# Fitting a minibinder to streptothricin acetyltransferase

This site on streptothricin acetyltransferase poses a problem of mixed chemistry. A helix presents valine and cysteine alongside glutamate and arginine, while nearby loops place acidic and basic side chains close together. A binder has to cover the nonpolar surface without stripping water from charged groups and leaving them unpartnered.

The target sequence is: MQIRKGLNTDLVRLECCDFSFTISHIAREPFIHCDLHIEAVAEPWIKTYELDIQTLENHCVNPDAIFLVAETDDGEIAGFITASIGWNKFISVDYIAVERTKRRTGAAQKLMAAAHVWARSVNAPGLRLETQNVNVSACLFYRHYGFTLGGYDRYLYNALPEKDEVALFWYYMLV

The starting design is a 75-residue minibinder: MSDEKKTYRVEKPGSISKITIQNGTLKRELTRFYSDGTSATATKTRPASNLDRFDGVEEVPEEEVEELKEELAKN

Predicted starting complex, target first:
């Protein structure tokens, strides 16, 4: 599996991928430090984050951003990452996703490691990202990678369909 | 016993997907139409899940999806 620069020709292939995930557990309060209080849900469901093609196109040409693709040895897309220099100088991991059939292959680890290398090359103070308490597998991945839970927000999604979800802000400090 | 092929049409702004489910396998063929009149197609295959849902989807004969793709490519 290899990490490479994403291209405009990858966009239709990414759009065709299934980045959905099954929610079978949620993290609940208290959100303190690195401890996660994980509970099974009674009825699992599938959650999908919509892929914003225009945002990916912009990342292809933005010098303050990266768009990287994980590709298998036989040329299939396994996943992607986008990251950008934020207003607060942190590298914002804007989107990281692994295709449903390519999970547990190390793709997410390799994608994040590449973003990490880029963050060091631009002298960022660290990486940061936002996820939701219902995405337990992502939270466990970030903690395993070395991110620390820096905060949460119960109200960020109140005007959205996700109003019952809690925003979790993960940080990887480089300094 | 069931080897029946089910075909679904998923339309989004600027794209159409043909999704077929047969013998526990889900195949998606997505076509993106660009403003300059060109298009691009990608295909993915995975195991089907009993949790799969397709918002805005209509179960259709496969030929109808191909006819719609041809009509959209001419615009």

All structures and binding outcomes described here are computed, and none has been measured in an experiment.

At the start, the binder's third and fourth strands lie against the target helix carrying V12, R13, E15 and C16, and reach toward target loop residues C17, D18, E99 and R100. Each variant is made from the running best and compared with it.

## K44L

K44L, on the binder's fourth strand, is predicted to bind better than the start. The lysine lies against target C16, C17 and E99 and hydrogen-bonds to the backbone of target I77, whereas leucine packs only against C17. Elsewhere, binder R28 gains a hydrogen bond to the target C16 backbone, binder K12 loses its salt bridge to target E50, and binder R46 stops packing against target D18.

A moderately sized nonpolar side chain may suit the cysteines here because it avoids the cost of partly burying a charge. K44L is carried forward.

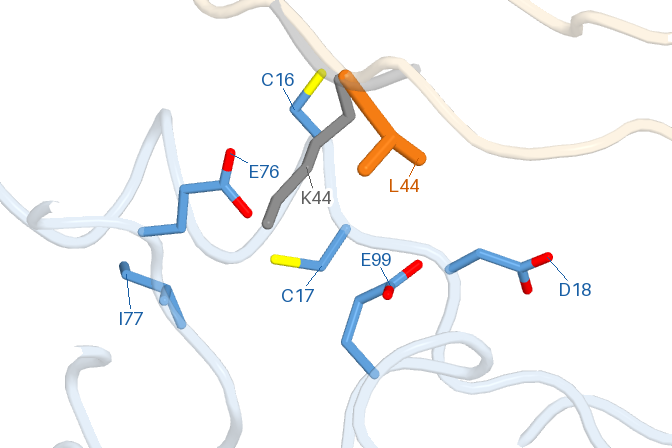
K44L is shown with target C16, C17, D18, E76, I77 and E99, with the old side chain in gray, the new one in orange and target residues in blue. Throughout, dashed lines are the polar contacts of just the one model drawn; only those that persist from model to model count as bonds in the text.

## A42G

A42G, also on the fourth strand, comes out far behind in the prediction. The alanine methyl group nestles among target V12, R13 and C16; with glycine, the binder has no reliably predicted placement. Removing the methyl probably leaves a gap, and glycine's flexibility may also weaken the strand. The running best keeps A42.

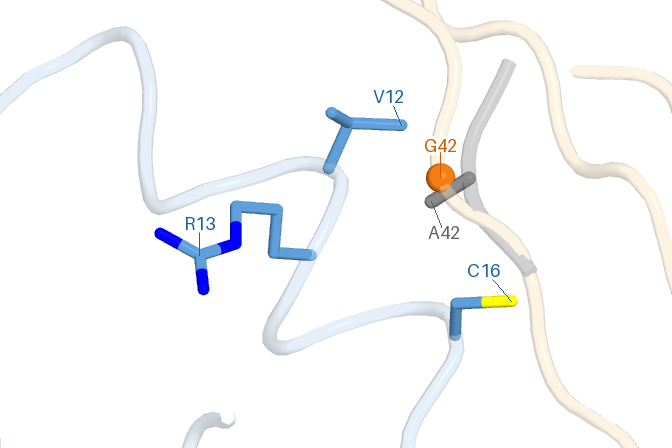
A42G is shown beside target V12, R13 and C16.

## R46V

Farther along that strand, R46V is expected to reduce affinity greatly. In the running best, the arginine forms a salt bridge with target D18 and rests against T101, despite the nearby positive charge of target R100. The valine variant yields no dependable complex. Valine generally suits strands, so the likelier problem is the loss of arginine's reach and charge.

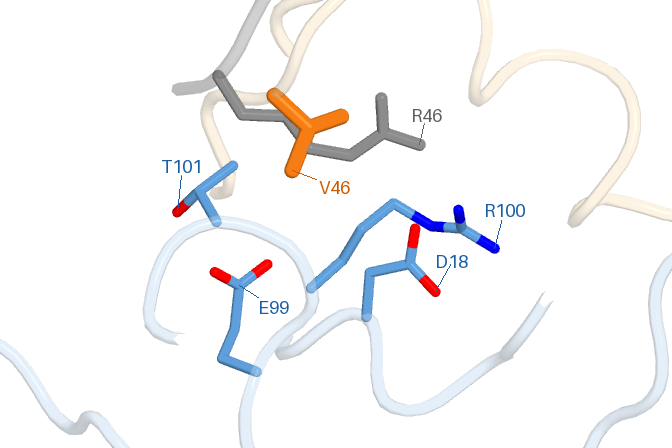
R46V is overlaid on the earlier design's pose, with target D18, E99, R100 and T101.

## R28W+T41L

The pair R28W+T41L, on the third and fourth strands, is predicted to bind worse. Binder R28 contacts target C16 and hydrogen-bonds to its backbone, while binder T41 only grazes target V12. In the variant the binder sits differently: W28 meets target V117, R120 and S121, and L41 has no consistent partner.

Losing the arginine's hydrogen bond may help release the original arrangement, but the effects of the two substitutions cannot be separated. Neither is kept.

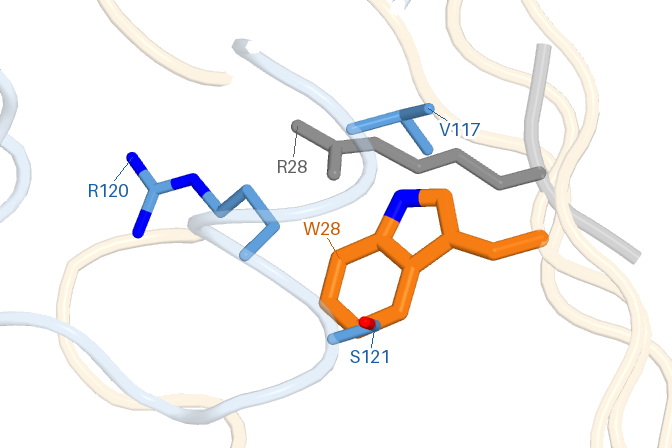
R28W is shown with target V117, R120 and S121, with the old binder overlaid on the new pose.

## R46G

With R46G, the design falls far behind in the prediction. Glycine has no side chain to replace the arginine's contacts with target D18 and T101, and the binder's position becomes uncertain. Added flexibility could contribute, but the similar result with valine points to the missing arginine as the shared cause.

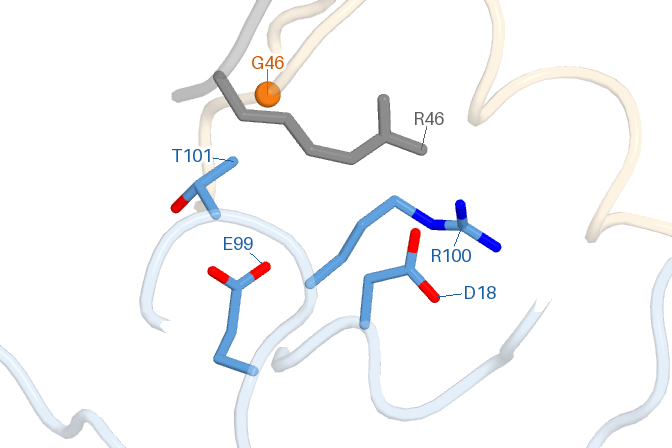
R46G is superimposed on the earlier design's pose near target D18, E99, R100 and T101.

## A42V+T43L

A42V+T43L enlarges neighboring residues on the fourth strand and is predicted to bind much worse. Binder A42 fits against target V12, R13 and C16, while binder T43 merely brushes C16. No trustworthy arrangement emerges for the variant, and it is set aside.

Together with A42G, this suggests a space that fits a methyl group and little more. That reading is tentative, because T43L may also contribute.

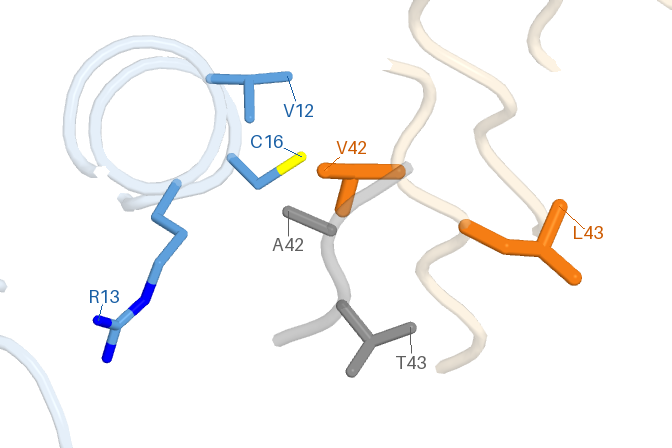
A42V+T43L is shown with target V12, R13 and C16.

## R46P

A large reduction in affinity is expected from R46P. The arginine that reaches target D18 and T101 is again removed, and again the complex cannot be modelled with confidence. Proline also lacks the backbone NH used in strand pairing. Still, valine, glycine and proline all fare similarly, which suggests that the long, charged side chain matters. R46 stays.

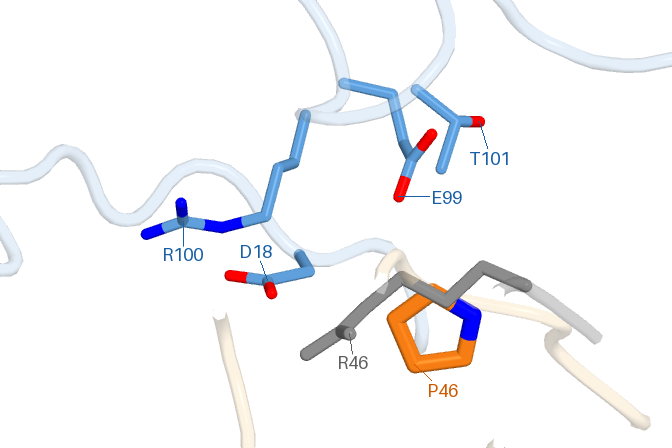
R46P is placed on the earlier design's pose, alongside target D18, E99, R100 and T101.

## L72Y

L72Y, in the binder's second helix, comes out ahead in the prediction. Neither leucine nor tyrosine makes a lasting contact with the target. Elsewhere, binder R46 switches its salt bridge from target D18 to E99, and binder R53 comes to rest against target R100, bringing like charges together.

The tyrosine may act indirectly through the binder's fold, but its contacts do not explain the gain. The running best becomes K44L+L72Y.

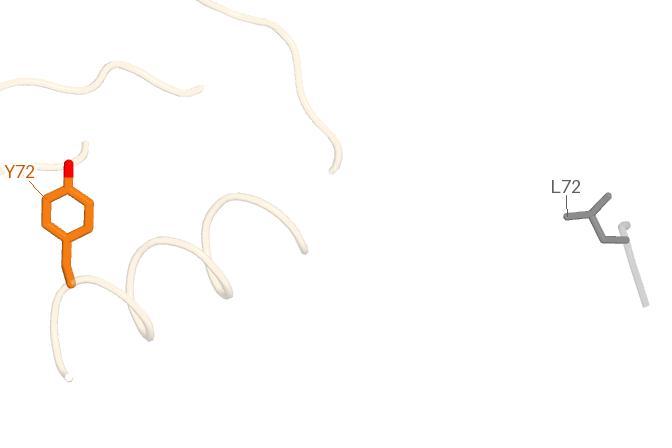
L72Y is shown with the old binder overlaid on the new pose and no target residue near enough to draw.

## R32P+R53I

R32P+R53I, in the third strand and first helix, is expected to reduce affinity sharply. Binder R32 forms a salt bridge with target E15 and touches V12; binder R53 forms one with target D18 and touches R100. The variant has no well-defined binding position and is not kept. It removes both positive charges and puts proline into a strand, and any of these changes could be responsible.

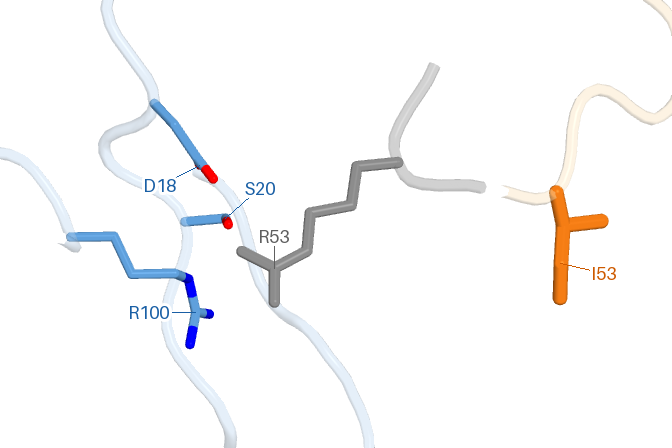
R53I is shown with target D18, S20 and R100, with the variant overlaid on the earlier design's pose.

## I21E

On the second strand, I21E is predicted to bind worse. Neither side chain consistently touches the target, so the contacts offer no explanation. One possibility is that exchanging a nonpolar, strand-favoring residue for a charged one unsettles the binder's own sheet. I21 is retained.

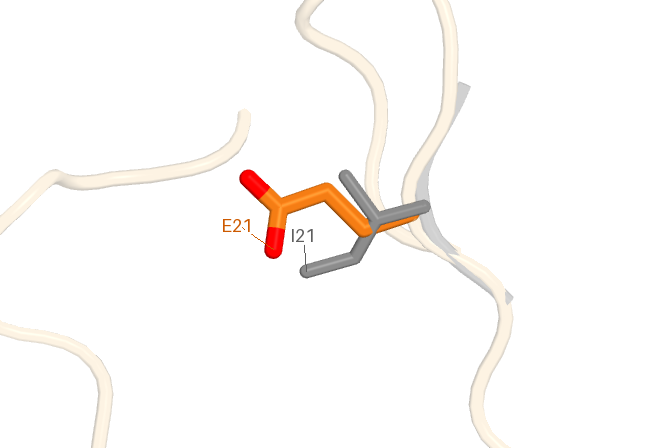
I21E is shown with the old binder superimposed on the new pose and no target residue within drawing range.

## L30F+R32Y

L30F+R32Y puts two aromatic rings on the third strand and comes out far behind in the prediction. Binder L30 covers target E15 and C16, while binder R32 touches V12 and pairs with E15. With the rings in place, no convincing docking is found. Phenylalanine may crowd the target helix, and tyrosine cannot supply the salt bridge, but the share of each is unknown. The running best is unchanged.

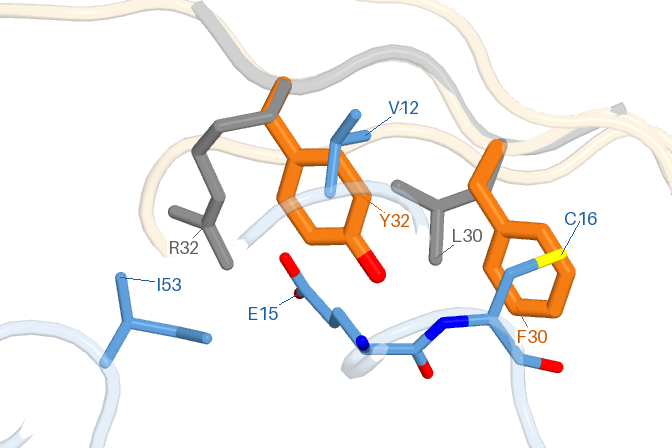
L30F+R32Y is overlaid on the earlier design's pose, with target V12, E15, C16 and I53.

## L44F

Back on the fourth strand, L44F is predicted to bind much worse. The leucine now only skims target C16, whereas phenylalanine presses against target C16, C17, D18 and E99. Meanwhile, binder R28 loses its hydrogen bond to the C16 backbone, and binder R53 parts from target R100.

More contact at one position need not make a better interface. The ring may act as a wedge that disturbs interactions on either side. Leucine stays.

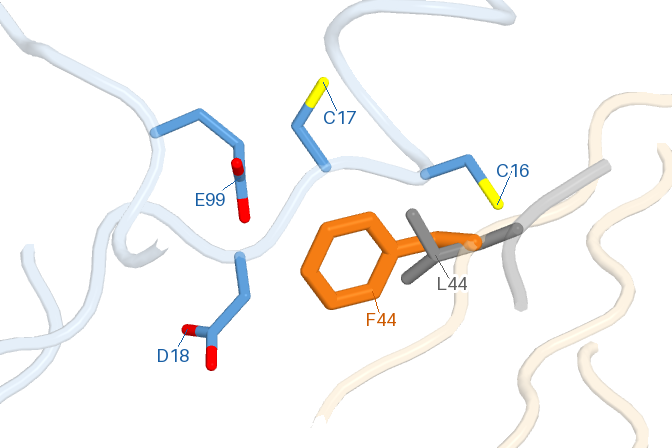
L44F is shown among target C16, C17, D18 and E99.

## S15A+L30N

The prediction puts S15A+L30N, on the second and third strands, far behind the running best. Binder S15 hydrogen-bonds to target E15, and binder L30 lies over E15 and C16. The variant cannot be placed reliably and is dropped. Alanine lacks the serine hydroxyl, and asparagine puts a polar amide where leucine provides nonpolar packing, so either or both may be costly.

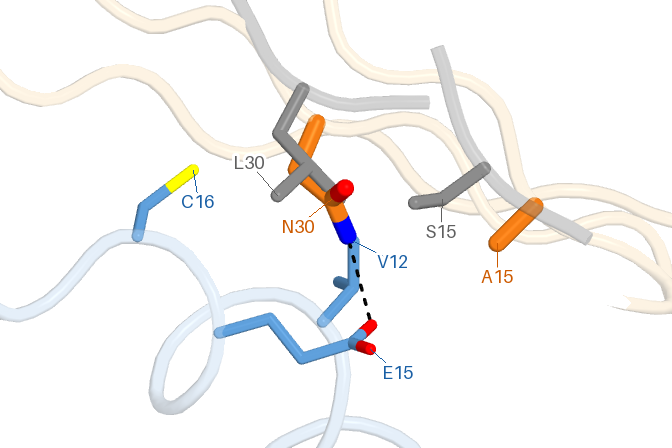
S15A+L30N is shown beside target V12, E15 and C16.

## D52E+R53H

D52E+R53H, in the first helix, is expected to enhance affinity greatly. Binder D52 has no regular target partner, but the longer E52 reaches target I46. At binder position 53, histidine replaces the salt bridge to target D18 with a hydrogen bond and fits against D18, I46 and R100. Binder R28 also gains a hydrogen bond to the target E15 backbone, and binder R32 gains contact with target I53.

Histidine is mostly neutral, so it plausibly eases repulsion from R100 while still partnering D18. Neither substitution is tested alone, and both join the running best.

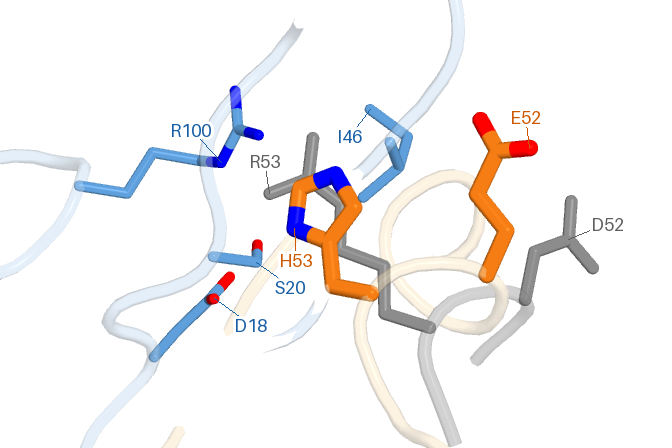
D52E+R53H is shown with target D18, S20, I46 and R100.

## L44N+D55E

L44N+D55E, in the fourth strand and a loop, is predicted to bind far worse. Binder L44 lightly touches target C16, C17, D18 and E99, whereas asparagine settles against C16. Binder D55 contacts target T48, but E55 has no stable partner. Binder R46 trades its salt bridge with target E99 for one with D18, packing there and hydrogen-bonding to the C16 backbone. Binder S15 loses its bond to target E15, and binder R32 leaves target I53.

A polar amide beside the cysteines, the lost loop contact, or both could underlie this result. Neither substitution is kept.

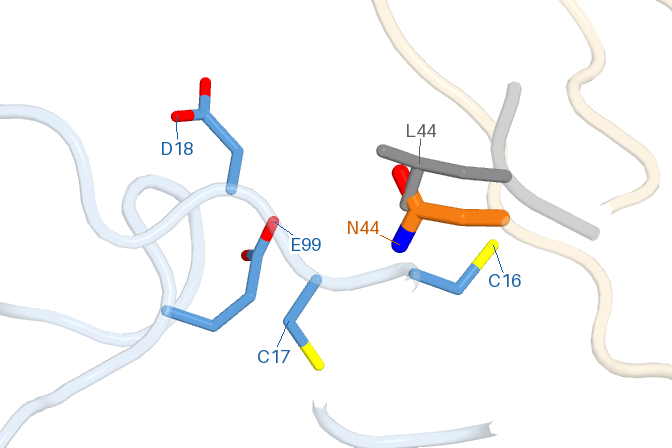
L44N is shown with target C16, C17, D18 and E99.

## The resulting design

The overall best is K44L+D52E+R53H+L72Y. It is predicted to bind far better than the start, and its interface is modelled with confidence.

Its sequence is: MSDEKKTYRVEKPGSISKITIQNGTLKRELTRFYSDGTSATATLTRPASNLEHFDGVEEVPEEEVEELKEEYAKN

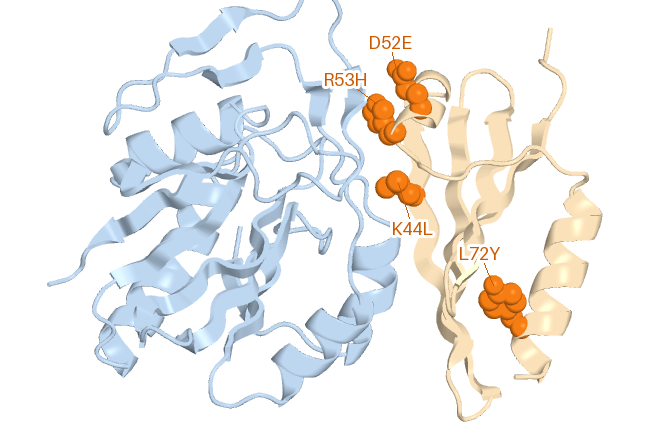
The whole final complex is shown with the target in pale blue, the binder in pale orange and the side chains that differ from the start as orange spheres.

## What this target wants from a binder

Against the target helix, the predictions favor compact nonpolar side chains: binder A40 and A42 over target V12, and binder L30 over E15 and C16. Polar partners surround this patch, with binder S15 and R32 engaging target E15 and binder R28 bonding to the helix backbone. Of these positions, only A42 is tested alone, and A40 is never varied.

Toward the target loops, the predictions favor leucine at binder position 44 and arginine at 46, which reaches target E99 and T101. They also favor binder E52 and H53 as a pair against target I46, D18 and R100, and tyrosine at binder position 72, away from the interface.

The predictions argue against glycine at binder position 42, an aromatic ring at 44, short uncharged residues at 46 and glutamate at 21. Paired substitutions also suggest avoiding extra bulk against the target helix and the removal of the polar partners of target E15.